Tuning a nanobody against ExbD

The starting design is a nanobody of 120 residues set against the biopolymer transporter ExbD from Chloroflexota, whose sequence here may cover just one domain. All structures and binding effects come from computation, not measurement. Residues are numbered sequentially along each chain, not by an antibody scheme.

Target: MMSNNPDDFRIQSFDTPKLYELRVDGRLGRESASWFEDMTLTVDESTSPVQTVIQGHIRDEAALYGLISRIRDLGLTLLSVNRVEKEEDS

Starting design: QVQLQESGGGLVQPGGSLRLSCAASGSIFTILLSGWYRQTPGNQRELVATIFNSGSIDYADSLKGRFTISRENAENTVYLQMNSLKPEDTAIYYCKYLLRLGDNYYEDYWGQGTQVTVSS

Here is the predicted structure of the unmutated complex.
């Protein structure tokens, strides 16, 4: 049942996916995308050294931290984490 | 160049055990992860177990408790201990590595596969 309760509204707001861009050092091949479910990997060759851009919608902060933990578990160097959509500014 | 050497497969009776090993050698590299997949005829490869650079381990839910993944970093070798084997475990087992080479160049490598057959 959607939005009949203020508490329900708050819960639903936390579940709204946001578009994120994460950057790691180095060139990951397309097969590595399997380690980052629901994310798109693109190598940015305009940087030196090259970087890999991991981009997609992330359901909530817990999922974001899970993705960051996967990057750490792999031993990759995380360079940046950016939320691309700014709901408050639009 | 990177080479993978798999061993430890074979024929075993139900309830038996096997230990698979897979050594990576060649060029200078860093291991980001290593693991095992298996494939039966007519099906896609399925994950068995993965061990990450950090030491974190993922198992396929149905195999947890019977199979144990481990590694020996000094020899760049990953192992799969398979206990209480069942006929359903009959498959070709492939090791997989994700390696960091050279200037932050990452590549996936697969072994050639080793047959495990569980039959009475």
């Amino acid at each position: 049942m959607m939005s009949n309760n203020p508490d329900d509204f708050r819960i639903q707001s936390f579940d709204t996916p946001k578009l994120y861009e994460l950057r790691v050092d180095g060139r990951l091949g397309r097969e590595s995308a399997s380690w980052f479910e629901d994310m798109t990997l693109t190598v940015d060759e305009s940087t030196s050294p090259v970087q890999t851009v991991i981009q997609g919608h992330i359901r909530d902060e817990a999922a974001l931290y899970g993705l960051i933990s996967r990057i750490r578990d792999l031993g990759l160097t995380l360079l940046s984490v950016n939320r691309v959509e700014k709901e408050e500014d639009s | 160049q990177v080479q993978l050497q798999e061993s430890g497969g074979g024929l075993v009776q139900p309830g038996g055990s096997l230990r698979l090993s897979c050594a990576a050698s060649g060029s200078i590299f860093t291991i980001l992860l290593s693991g095992w997949y298996r494939q039966t005829p007519g099906n896609q490869r399925e994950l068995v177990a993965t061990i990450f650079n950090s030491g974190s381990i993922d198992y396929a839910d149905s195999l947890k408790g019977r199979f144990t993944i481990s590694r020996e970093n000094a020899e760049n070798t990953v192992y799969l201990q398979m206990n209480s084997l069942k006929p359903e475990d009959t498959a070709i087992y492939y090791c997989k590595y994700l390696l960091r080479l050279g200037d932050n160049y990452y590549e996936d490598y697969w072994g050639q596969g080793t047959q495990v057959t569980v039959s009475s």

The binder's CDR1 and CDR2 cover a hydrophobic patch formed by target W35, L74 and L76, with CDR2 adding polar contacts to target R70 and D73. CDR3 runs along the target's loop from G26 to L28 and reaches E31 in the following helix. Each variant is made from the best design so far, the incumbent, and compared with it.

We begin with D58E in CDR2, where the aspartate forms a salt bridge with target R70. If this replacement is applied, binding is predicted to go up. Glutamate keeps the bridge, and its extra methylene may ease the reach, though the contacts show no difference. This variant becomes the incumbent.

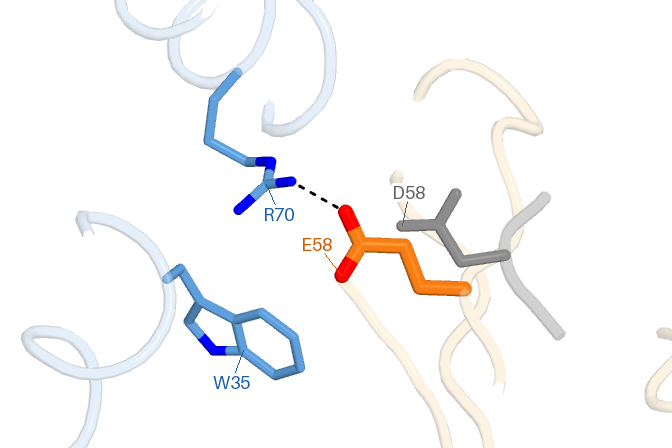
D58E near target W35 and R70, with the old side chain gray, the new one orange and target residues blue. Throughout, dashed lines are the polar contacts of just the one model drawn; the text counts only contacts that most of the models share.

N104S alters a CDR3 asparagine that hydrogen bonds to target D25 and pairs backbone to backbone with target R27. If the binder takes on serine, its predicted engagement is preserved. The D25 bond goes but the backbone pairing stays, suggesting that the side-chain bond adds little. The incumbent stands.

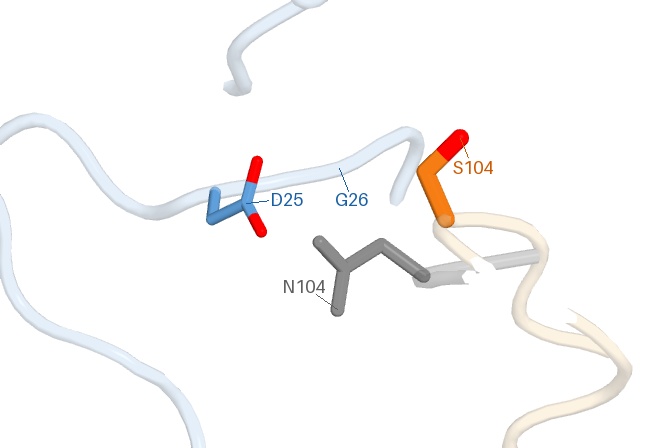
N104S near target D25 and G26.

L33W replaces a CDR1 leucine that rests against target W35 and L74. One would expect this variant to bind more weakly than the incumbent. Tryptophan touches the same residues, but binder L32 loses target L74 and L76, and binder T50 loses target W35. In these surroundings the large ring seems to displace its neighbors, and it is not kept.

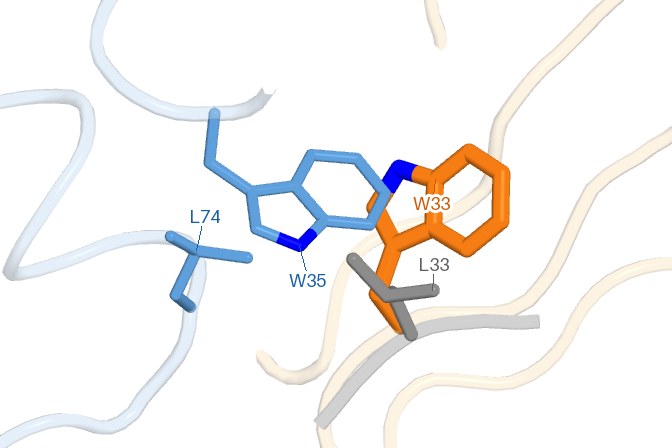
L33W near target W35 and L74.

D108I changes a CDR3 aspartate lying against target E31, a like charge. In the predictions, the binder bearing it greatly underperforms the incumbent and is dropped. The complex cannot be modelled reliably, so there are no new contacts to read. Removing a repulsion is apparently not enough in this design.

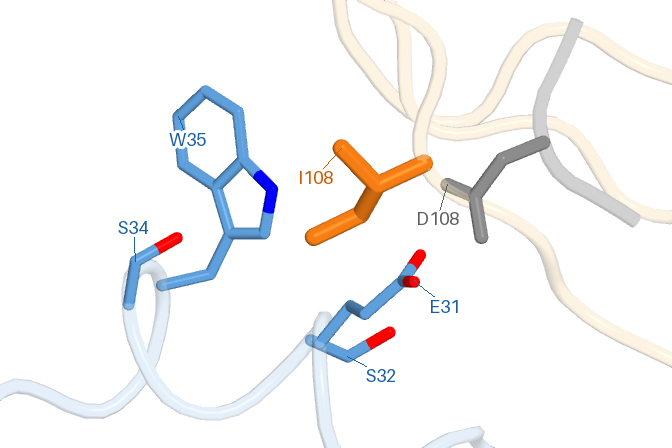
D108I near target E31, S32, S34 and W35.

L32V shortens a CDR1 leucine that touches target L74 and L76. With this replacement, computed binding stays about flat. Valine holds L74 but loses L76, and binder Y106 gives up a hydrogen bond to the backbone of target D25. These contacts appear to matter little, and the incumbent remains.

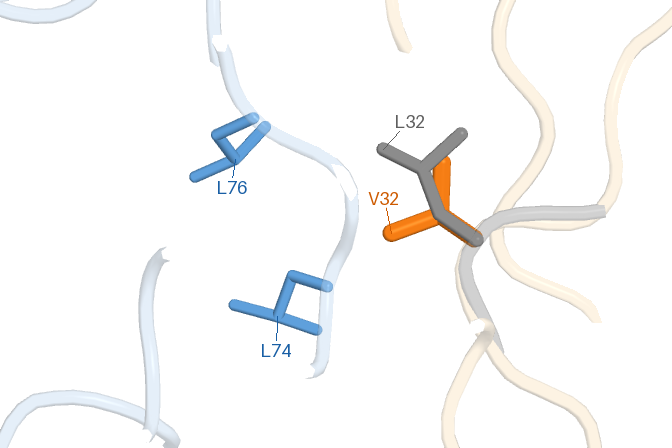
L32V near target L74 and L76.

S54G removes a CDR2 side chain that touches and hydrogen bonds to target D73. If the binder takes on glycine, its predicted engagement is impaired. Only the backbone bond to D73 survives. The lost hydroxyl, or a looser loop, could account for the decline, so serine stays.

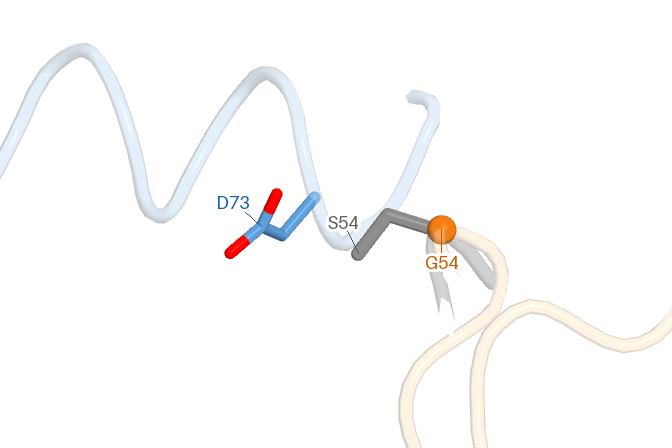
S54G near target D73.

The next variant combines F52I, N53R and N104G. In CDR2, F52 lies against target W35, R70, D73 and L74, while N53 touches target L74 and pairs with the backbone of target D73. N104 bonds to target D25 and R27. One would expect this variant to bind far more weakly, and it is set aside. Its placement is uncertain. Losing the broad aromatic contact is a plausible cause, but the replacements cannot be judged separately.

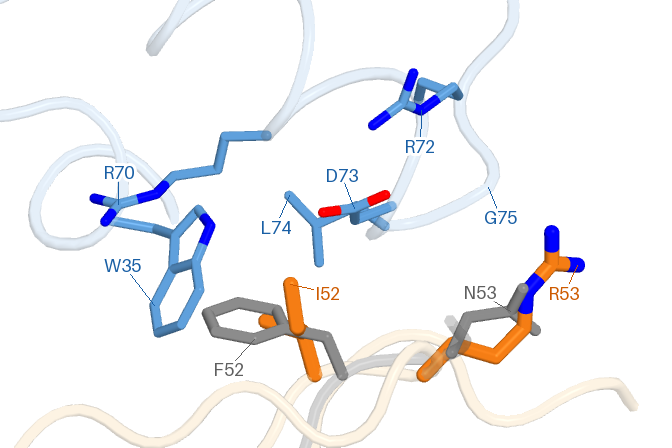
F52I and N53R near target W35, R70 and R72 to G75.

L32I, L33I and E58L also come together. The two leucines cover target W35, L74 and L76, and E58 bridges to target R70. The binder bearing all three is predicted to fall far short of the incumbent, which stays. No dependable structure emerges. Leucine cannot form the salt bridge, and isoleucine's early branching may fit CDR1 poorly, but neither explanation is isolated.

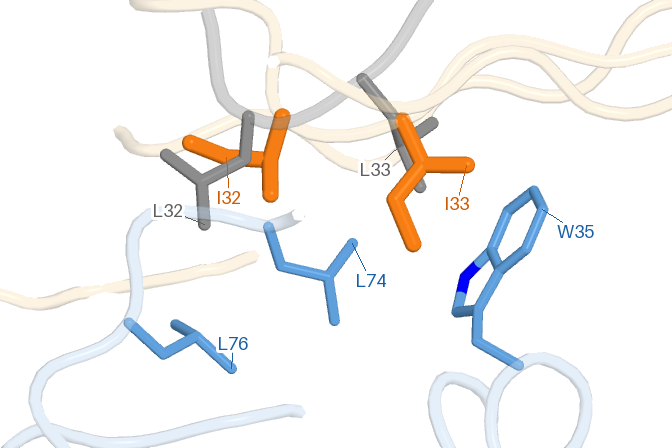
L33I and L32I near target W35, L74 and L76.

Another variant joins L33W with L98F and Y106S in CDR3. L33 touches target W35 and L74, and L98 only grazes target L28 and S32. Y106 lies over target G26, R27, L28 and L76 and bonds to the backbone of target D25. If these replacements are applied, binding is predicted to go up, and all three enter the incumbent.

W33 keeps the leucine's partners, F98 meets target S32, L74 and L76, and S106 pairs with the backbone of target R27 and G29. Binder R100 gains a bond to the backbone of target G75, and binder Y105 and E107 reach target G29. Meanwhile, binder L32 loses target L76, and binder T50 and F52 lose target W35. Plausibly, the smaller serine lets CDR3 settle along the target loop while phenylalanine fills the hydrophobic patch. No single replacement can take the credit, though L33W, unfavorable alone, is at least tolerated in this company.

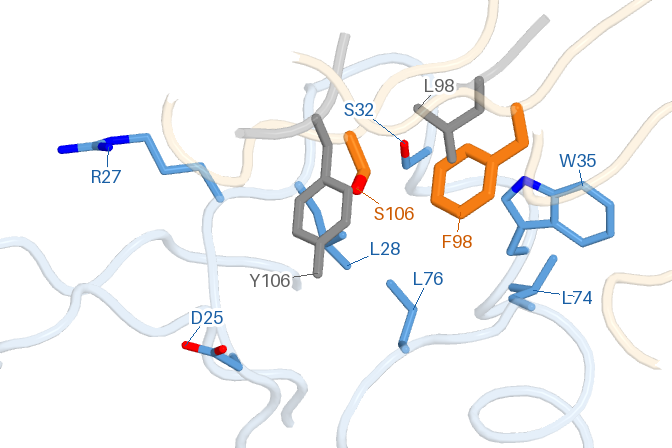
Y106S and L98F near target D25, R27, L28, S32, W35, L74 and L76.

R100Y replaces the CDR3 arginine that now bonds to the backbone of target G75. If the binder takes on tyrosine, its predicted engagement is severely impaired, leaving no trustworthy arrangement to inspect. A rigid ring probably cannot reach that backbone as the flexible arginine does. R100 is retained.

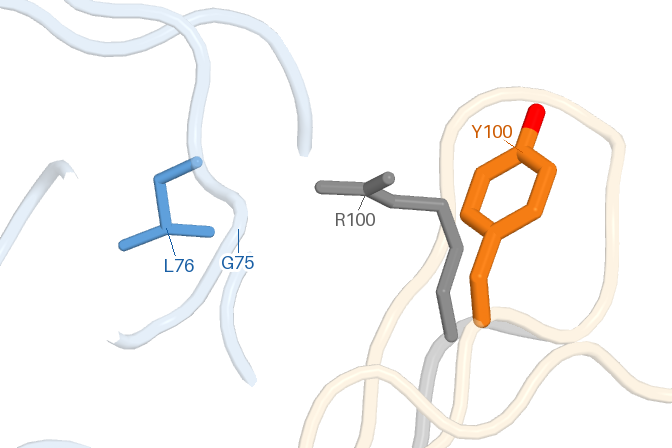
R100Y near target G75 and L76.

N104D alters the asparagine that bonds to target D25, touches target G26 and pairs with target R27. One would expect this variant to bind far more weakly, so the incumbent stands. The docking is too doubtful to show contacts. Since serine was tolerated in an earlier design, the likelier problem is a negative charge facing D25, rather than the missing hydrogen bond.

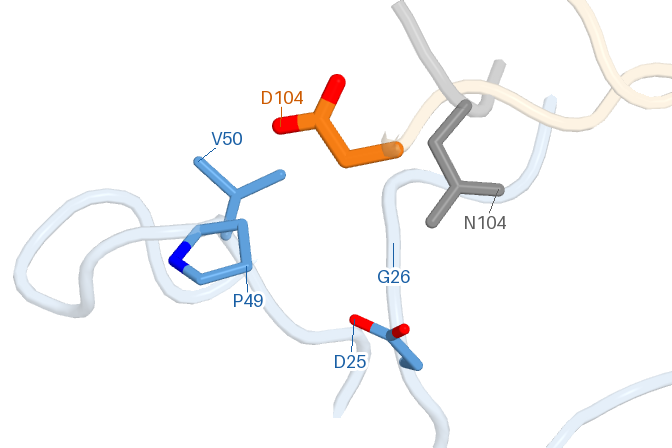
N104D near target D25, G26, P49 and V50.

D108P changes the aspartate that, in this incumbent, touches target E31 and hydrogen bonds to target W35. The binder bearing proline greatly underperforms in the computation and is discarded. It finds no well-defined position on the target. Proline restricts the backbone and lacks an amide hydrogen, which may distort this end of CDR3.

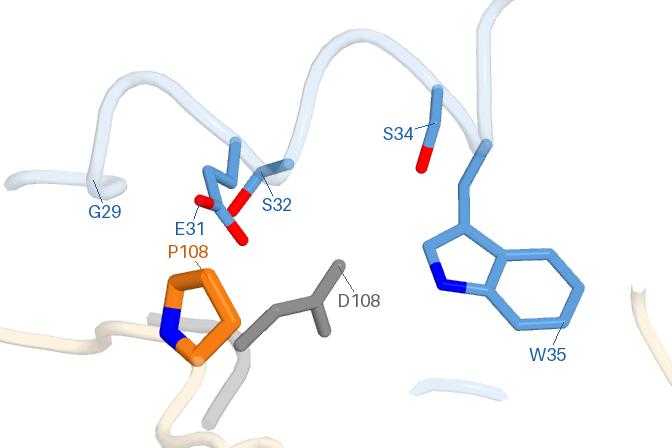
D108P near target G29, E31, S32, S34 and W35.

F98T replaces the phenylalanine lying against target S32, L74 and L76. With threonine, binding is predicted to go down sharply, and the modelled complex is unreliable. A small, polar side chain would likely leave the hydrophobic patch poorly covered. F98 stays.

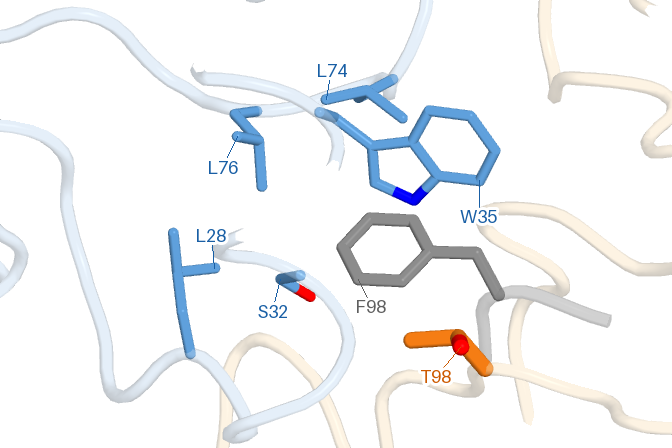
F98T near target L28, S32, W35, L74 and L76.

S54W enlarges a serine that by now only brushes target D73. If the binder takes on tryptophan, its predicted engagement is badly impaired, with no clear binding geometry. Even a lightly engaged position may lack room for a bulky ring. As glycine also fared worse, serine seems to suit this loop, and it remains.

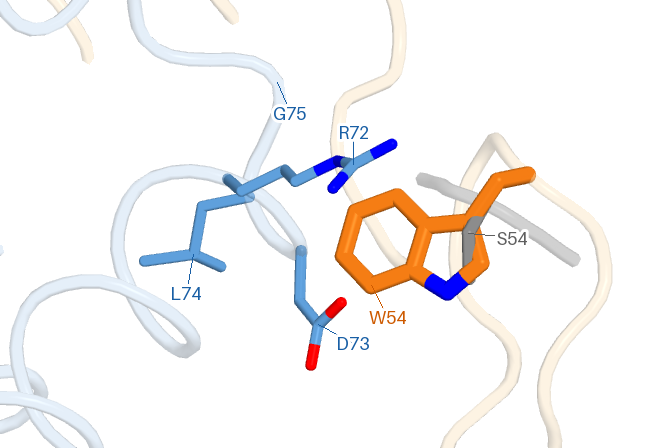
S54W laid onto the earlier design's pose, near target R72 to G75.

F98I puts isoleucine in place of the ring that contacts target S32, L74 and L76. One would expect this variant to bind far more weakly than the incumbent, and it is not adopted. Again the structure is uncertain. Taken with threonine, this suggests that hydrophobicity alone is insufficient: the site appears to need the ring's reach, or to disfavor branching near the backbone.

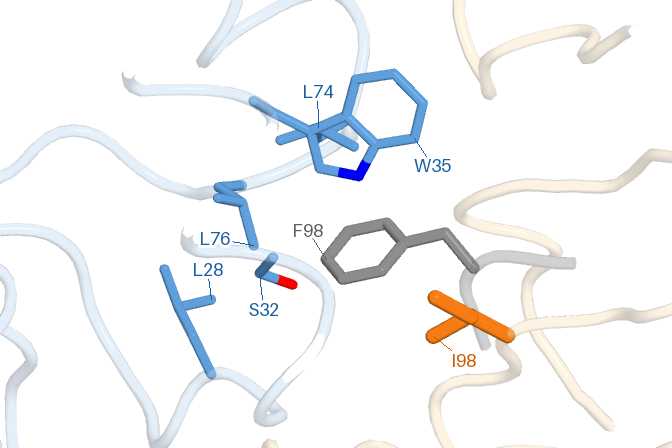
F98I near target L28, S32, W35, L74 and L76.

N53L, F98I and E107P are tried together. N53 pairs with target D73 and touches target L74 and G75, and F98 meets target S32, L74 and L76. E107, in CDR3, rests on target G29 and E31 and bonds to the backbone of target R30, E31 and S32. The binder bearing this set is predicted to trail far behind, with no credible placement, and the incumbent holds. Proline would forfeit the glutamate's side-chain bonds, but F98I alone already causes a large drop, so the other replacements cannot be assessed.

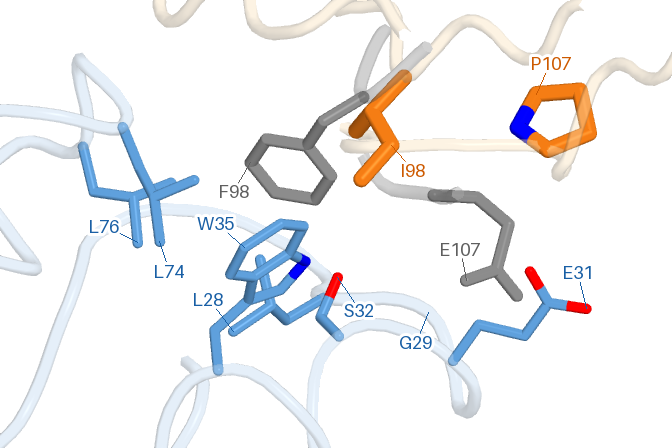
F98I and E107P near target L28, G29, E31, S32, W35, L74 and L76.

D108I is tried on the current incumbent, whose aspartate touches target E31 and bonds to target W35. If the replacement is applied here, binding is predicted to go up, and the variant becomes the incumbent. Isoleucine lies against target E31, S32 and W35, trading a polar bond for nonpolar contact and removing an acid beside E31. The same replacement fared far worse before L33W, L98F and Y106S arrived, so that group presumably creates a setting in which it fits.

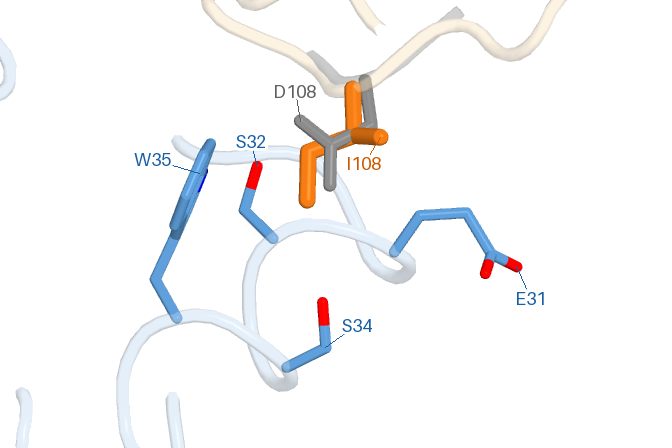
D108I near target E31, S32, S34 and W35.

The best design overall carries L33W, D58E, L98F, Y106S and D108I. It is predicted to bind far better than the start, with a confidently modelled interface.

Final design: QVQLQESGGGLVQPGGSLRLSCAASGSIFTILWSGWYRQTPGNQRELVATIFNSGSIEYADSLKGRFTISRENAENTVYLQMNSLKPEDTAIYYCKYFLRLGDNYSEIYWGQGTQVTVSS

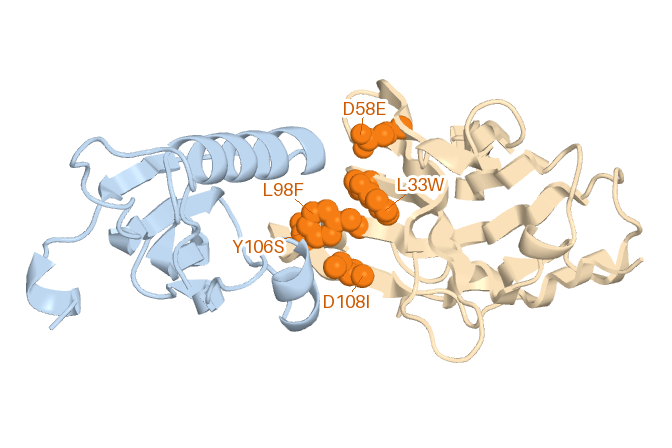
The final complex, with the target pale blue, the binder pale orange and side chains that differ from the start as orange spheres.

The predictions favor a binder that covers target W35, L74 and L76 with large nonpolar side chains. Binder F98 has the clearest support, joined by W33 and I108, both of which depend on their surroundings. They also favor a CDR3 that follows the target's loop closely: binder N104 and a small S106 pair with the backbone of target R27 and G29, while binder D103 forms a salt bridge with target R27. Binder E107 bonds to the start of the helix at target R30 to S32, and the long, flexible binder R100 reaches target G75. In CDR2, F52 and N53 hold target D73. Binder E58 helped early, although its bridge to target R70 is absent from the final interface.

The computed outcomes argue against threonine or isoleucine at binder position 98, tyrosine at 100, an acid at 104 facing target D25, proline at 108, and glycine or tryptophan at 54. They also favor retesting a rejected hydrophobic replacement once its neighbors have changed.